Editing a minibinder against tRNA pseudouridine synthase B

The target is tRNA pseudouridine synthase B from Aerococcaceae, an enzyme that converts uridine to pseudouridine in tRNA. The binding site is a largely nonpolar stretch of helix and loop, bordered by acidic side chains and an arginine.

Target sequence: MYNGLIAIWKESGMTSHDVVFQLRKIFAMKKIGHTGTLDPDVEGVLLVCLGQGTKLVDYLMDGRKLYQGEVTLGIATDTQDASGQVIDQKPIQVAIGDSLIDRVLSGFNGWIDQEAPLYSAVKVNGKKLYEYARAGIEVDPPIRSVWVDYFKRTGPSIYNPNQRTQCFNFEVSCGKGTYVRTLAVDAGKKLAYPAHMSKLERLATGGFNKDQSWSLDQLRVLKEEGRLDQAVIPLEVAVANLPRYDLSSEQAQKVQNGVLLEKDYFDILPDPYLALFEEDRLLAIYQVHPKKTDYLKPYKMFPKEEG

Starting binder: MDEEEARLRAKFRPALRALAEENGFDFDNPRVQFLASVMVDFMVRRELSGGRRYRRSRRRFLRLLRLWVR

A model of the two together, with the target as the first chain:
Amino acid sequence: MYNGLIAIWKESGMTSHDVVFQLRKIFAMKKIGHTGTLDPDVEGVLLVCLGQGTKLVDYLMDGRKLYQGEVTLGIATDTQDASGQVIDQKPIQVAIGDSLIDRVLSGFNGWIDQEAPLYSAVKVNGKKLYEYARAGIEVDPPIRSVWVDYFKRTGPSIYNPNQRTQCFNFEVSCGKGTYVRTLAVDAGKKLAYPAHMSKLERLATGGFNKDQSWSLDQLRVLKEEGRLDQAVIPLEVAVANLPRYDLSSEQAQKVQNGVLLEKDYFDILPDPYLALFEEDRLLAIYQVHPKKTDYLKPYKMFPKEEG
Amino acid sequence: MDEEEARLRAKFRPALRALAEENGFDFDNPRVQFLASVMVDFMVRRELSGGRRYRRSRRRFLRLLRLWVR
Repeated sequence: MYNGLIAIWKESGMTSHDVVFQLRKIFAMKKIGHTGTLDPDVEGVLLVCLGQGTKLVDYLMDGRKLYQGEVTLGIATDTQDASGQVIDQKPIQVAIGDSLIDRVLSGFNGWIDQEAPLYSAVKVNGKKLYEYARAGIEVDPPIRSVWVDYFKRTGPSIYNPNQRTQCFNFEVSCGKGTYVRTLAVDAGKKLAYPAHMSKLERLATGGFNKDQSWSLDQLRVLKEEGRLDQAVIPLEVAVANLPRYDLSSEQAQKVQNGVLLEKDYFDILPDPYLALFEEDRLLAIYQVHPKKTDYLKPYKMFPKEEG
Repeated sequence: MDEEEARLRAKFRPALRALAEENGFDFDNPRVQFLASVMVDFMVRRELSGGRRYRRSRRRFLRLLRLWVR
């Protein structure tokens, strides 16, 4: 019955699937999906799609993510986070200066290459990397270019003389496919120490942050009050960053059929997509055809529902 | 963020704030903040690419405010 998005603040202790399951009960509907998992022990924004909003999952997964967390220098783990087993240690004898940490972190800005973590779902030769890791079979992780807007320290680092470790809090803004765990490890490597990501929280995804987010309990209250619609982000808001064209009735009939259109059919071009509206209703998203570059083709269709 | 981008953001955000407040919207409202940020990003991107339709962006901003805020 609902079409749109919900930003959920996921508490620690639930899987992303658990959240979706609870939302299906709260909204009394089955057509619900999320736009990128959070591990059970990670808090943060989980962006969830409802009804026709589920067609935006791929588009929303491509959006920027904002994280905060903690790097611990001096200890590496097999998972690259605090949940794994310690695999390397190197005592820090003299505290590392904060200005040196900042210089190293800023070196990750822009396009960078990352090796995928061994405990990940990335495929090599048809098998996921974690399958190789569980079987004890060595494999070279693929290297992928990812985008980092910035990676920065957010407070003074803390040296622990008893454990001879040093930790610092960070914030990172990054694109699709960036492994924050790997950023922590690679920052440690440039500082000549093993490291892991000891804390993580997703502050935003797709531009939606905690301020637009609801807890499950808040949604249950809204349901009891008959105000669940107030939690639903409209499709128009979800695509507000795309150029928009308002279709005539004649144009809308063509677009409903998903036809190819000449690139200059509209007075505005995709960037990278074009949102097409009929009477303020999102009807379709079009893109430049990847092979016939003088044409536009459908990316996603939002047909009028019967009834 | 380069100097031209920063200049455009410094130009566009106060304009959208004024537009929102003139139409009865509280610019401290988190939904208004979100929409303003999205529209500034869009307007900057269009301006840097030589885009033509910044007046449509102001109208679109008001439509989004009326749709989602309140």

The binder has 70 residues, so every residue numbered above 200 here belongs to the target. Its second helix lays Phe34, Leu35, Val38 and Phe42 across the site, while its third brings Leu64, Leu67 and Trp68 to the patch around target Pro234 and Val237. Binder arginines reach the surrounding aspartates.

Each design is made from, and compared with, the best so far, called the template. All structures and binding effects here come from computation, not from experiment.

With Leu35→Phe, Arg60→Asn and Arg63→Asn, predicted binding is far worse. In the template, Leu35 touches Val237, Arg60 hydrogen-bonds to the target backbone, and Arg63 pairs with Asp246. The variant cannot be placed reliably, so there are no new contacts to explain the loss.

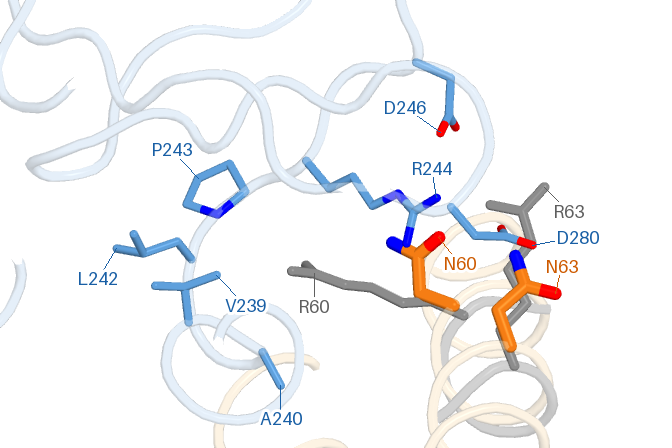
Arg60→Asn and Arg63→Asn near target Ala240, Arg244 and Asp246, with old side chains gray, new ones orange and target residues blue. Only one of the repeated predictions is pictured each time, with dashes for its possible hydrogen bonds; the discussion ignores those that don't recur across predictions.

Arg45→Tyr with Arg46→Asp is expected to weaken the complex. Arg45, on the second helix, hydrogen-bonds to Asn241 and forms a salt bridge with Asp271, whereas tyrosine offers only a hydrogen bond to Asp271. Asp46 finds no lasting partner, and Arg53 parts from Asp267. Removing positive charge beside this acidic edge probably hurts.

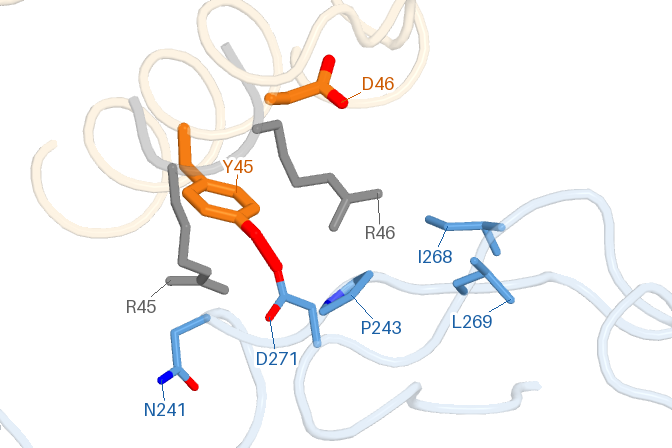
Arg45→Tyr and Arg46→Asp near target Asn241, Ile268 and Asp271.

For Phe34→Arg with Phe42→Leu, the modelled interface is far poorer than the template's. Arg34 hydrogen-bonds to the backbone of Gly206 and Gly207 but gives up Val237, and Leu42 touches Asn241 instead of Leu242 and Pro243. Salt bridges from Arg56 and Arg63 also disappear. The new polar contacts apparently cannot make up for the rings' packing.

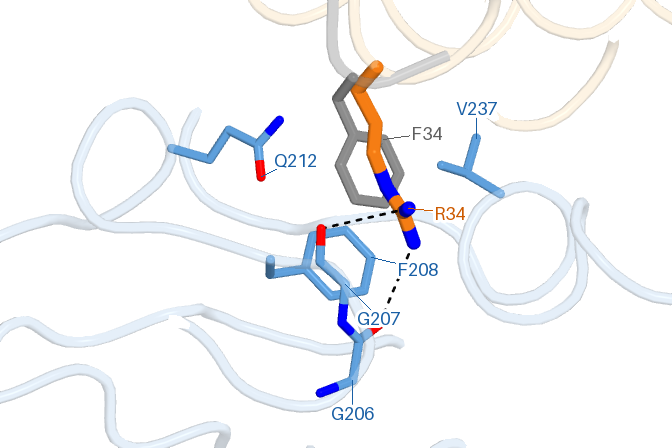
Phe34→Arg among target Gly206, Gly207, Phe208 and Val237.

Set against the template, the design with Phe34→Gln and Arg60→Tyr is predicted to be inferior. Gln34 bonds to the Gly207 backbone but also leaves Val237, suggesting that a polar chain suits this spot poorly. Tyr60 still rests against Ala240 and Arg244, without arginine's backbone hydrogen bonds. Either edit could be responsible.

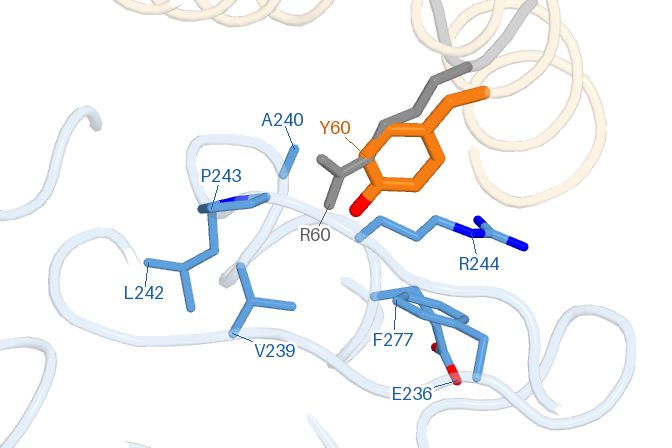
Arg60→Tyr beside target Ala240, Arg244 and Phe277.

A binder carrying Arg31→Trp, Phe42→Ile and Arg60→Glu is computed to bind much less tightly. The edits replace side chains that met the Gln230 backbone, Pro243 and Ala240, respectively. Glutamate cannot donate hydrogen bonds as arginine does, but without a trustworthy structure the cause stays open.

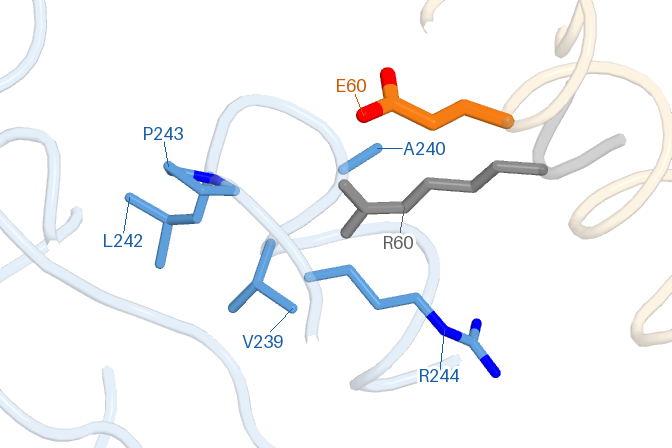
Arg60→Glu with target Val239, Ala240, Leu242 and Arg244.

Under Arg60→Pro and Leu67→Gly, predicted binding is far worse. Pro60 touches only Arg244, and glycine has no side chain to cover Pro234 and Glu236 as Leu67 does. Both replacements also tend to destabilize helices, so the third helix itself may suffer.

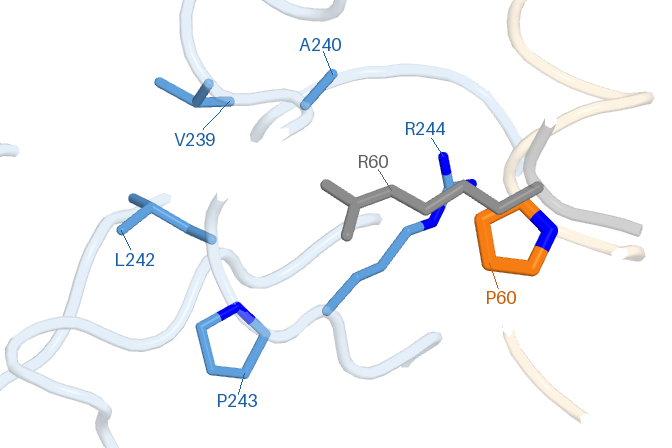
Arg60→Pro near target Ala240, Leu242 and Arg244.

Together, Val38→Ile, Arg45→Glu and Leu67→Ile are expected to weaken the complex greatly. Both isoleucines keep their predecessors' partners, but Glu45 loses Asn241 and Asp271, plausibly repelled by the aspartate. Phe34 also leaves Val237 and Phe42 leaves Leu242, so altered packing may contribute.

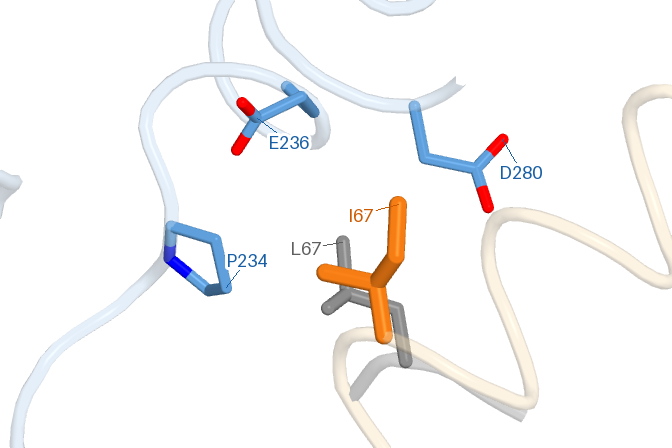
Leu67→Ile beside target Pro234, Glu236 and Asp280.

With Val38→Leu, Arg45→Ala and Arg53→Gln, the modelled interface falls short of the template's. Leu38 still meets Ala240 and Asn241, though Phe34 slips off Val237. Ala45 is too short to reach Asp271, and Gln53, in the binder's loop, cannot keep the salt bridge to Asp267. Lost charge pairing is again a likely factor.

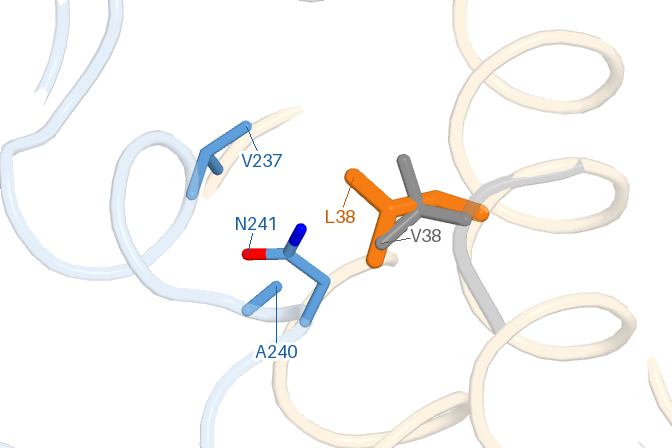
Val38→Leu near target Val237, Ala240 and Asn241.

Compared with the template, the Phe34→Met and Phe42→His design has inferior predicted binding. Met34 retains only Phe208 of the ring's neighbors, suggesting that a flexible chain fills this space less well. His42 hydrogen-bonds to the backbone of Ala240 and Asn241 but drops Pro243, and Arg45 loses its own bond to the Asn241 backbone.

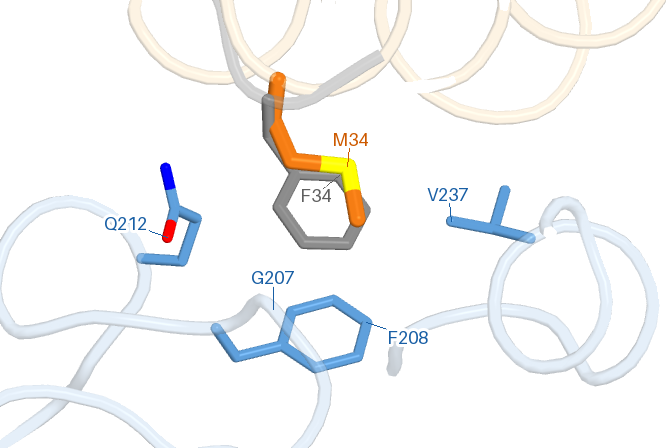
Phe34→Met among target Gly207, Phe208, Gln212 and Val237.

The design with Phe34→Ile, Arg56→Leu and Arg63→Met is predicted to bind far less tightly. It removes the ring lying against Phe208 and charges that pair with Asp267 and Asp246. No dependable bound arrangement emerges to show which loss matters most.

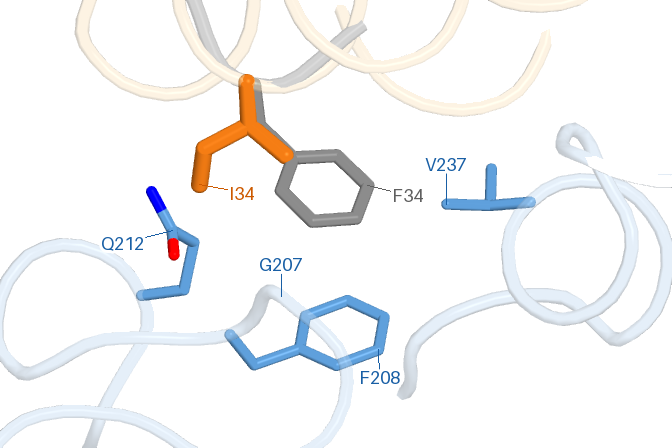
Phe34→Ile, overlaid on the template's pose, with target Gly207, Phe208, Gln212 and Val237.

With Phe34→Leu, Arg60→Tyr and Leu67→Lys, computed binding is far worse. Leu34 trades Gly207 and Val237 for Ile233, and Tyr60 hydrogen-bonds to Arg244 instead of the backbone. Lys67 gains salt bridges to Glu236 and Asp280 but abandons Pro234. The binder shifts and loses its hold on Asp267, so the new charge pairs seem to come at the expense of overall fit.

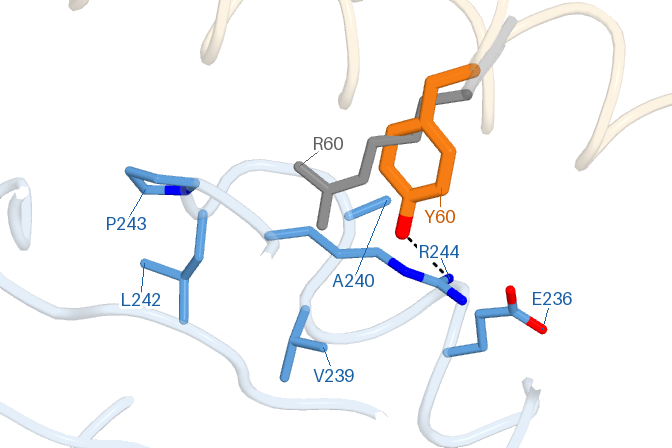
Arg60→Tyr near target Glu236, Ala240 and Arg244.

Phe34→Tyr with Arg60→His is expected to strengthen the complex. Tyr34 keeps a ring against Gly207, Phe208 and Val237 and adds a hydrogen bond to the Gly206 backbone. His60 gives up arginine's backbone bonds, but hydrogen-bonds to Arg244 and lies against Phe277, while Leu64 gains Ala240. A mostly neutral histidine may ease repulsion from Arg244, though neutral residues here also appear in poorer designs. Neither edit can be credited alone, and both enter the new template.

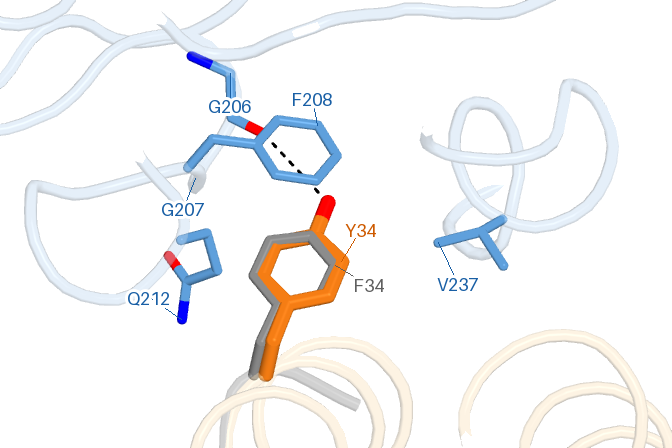
Phe34→Tyr among target Gly206, Gly207, Phe208 and Val237.

For Pro30→Lys with Arg56→Gln, the modelled interface is about equal to the template's. Lys30 adds a salt bridge to Asp211, which proline merely touches, while Gln56 loses the one to Asp267, so the effects may cancel. Tyr34 also loses its Gly206 and Val237 contacts, a hint that neither is decisive alone. The template is kept.

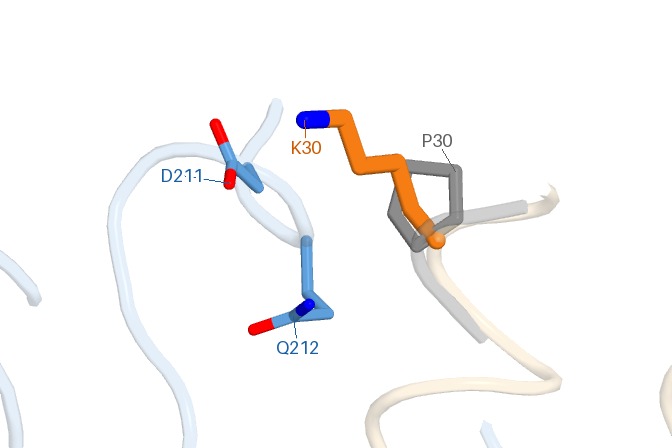
Pro30→Lys beside target Asp211 and Gln212.

Set against the template, the design with Ala6→Arg, Glu47→Ala and Arg58→Leu shows superior predicted binding. These positions, on the first, second and third helices, make no lasting target contact before or after. Elsewhere, Phe42 gains Asn241 and Arg46 leaves Ile268, which hardly explains the improvement. An effect on the binder's own fold is possible, and all three edits are carried forward.

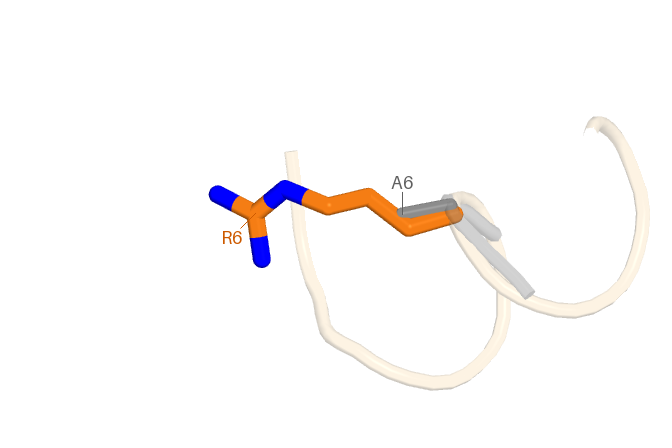
Ala6→Arg, with no target residue near enough to show.

The best design therefore combines Ala6→Arg, Phe34→Tyr, Glu47→Ala, Arg58→Leu and Arg60→His. It is predicted to bind far better than the starting binder, with a confidently modelled interface.

Final binder: MDEEERRLRAKFRPALRALAEENGFDFDNPRVQYLASVMVDFMVRRALSGGRRYRRSLRHFLRLLRLWVR

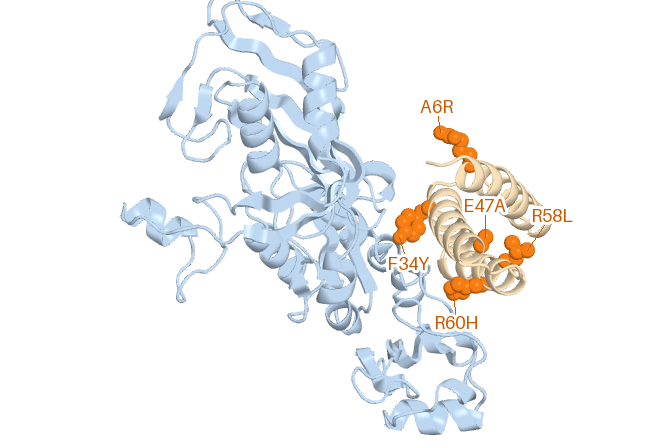
The final complex, with the target pale blue, the binder pale orange and side chains changed from the start as orange spheres.

The predictions favor a binder with an aromatic ring at position 34, with tyrosine reaching the backbone of the target's glycine loop, and phenylalanine at 42 against Leu242 and Pro243. Nonpolar Leu35, Val38, Leu64, Leu67 and Trp68 cover the surface around Pro234, Val237 and Ala240. At the edge, arginines at 45 and 63 pair with target aspartates, and histidine at 60, tested only alongside Tyr34, sits well beside Arg244. The charge at 56 looks more negotiable.

Since edits always come in groups here, the warnings are tentative. The predictions argue against nonaromatic residues at 34, replacing Phe42 or Arg45, adding acids near the target's acidic edge, and putting proline or glycine into the third helix.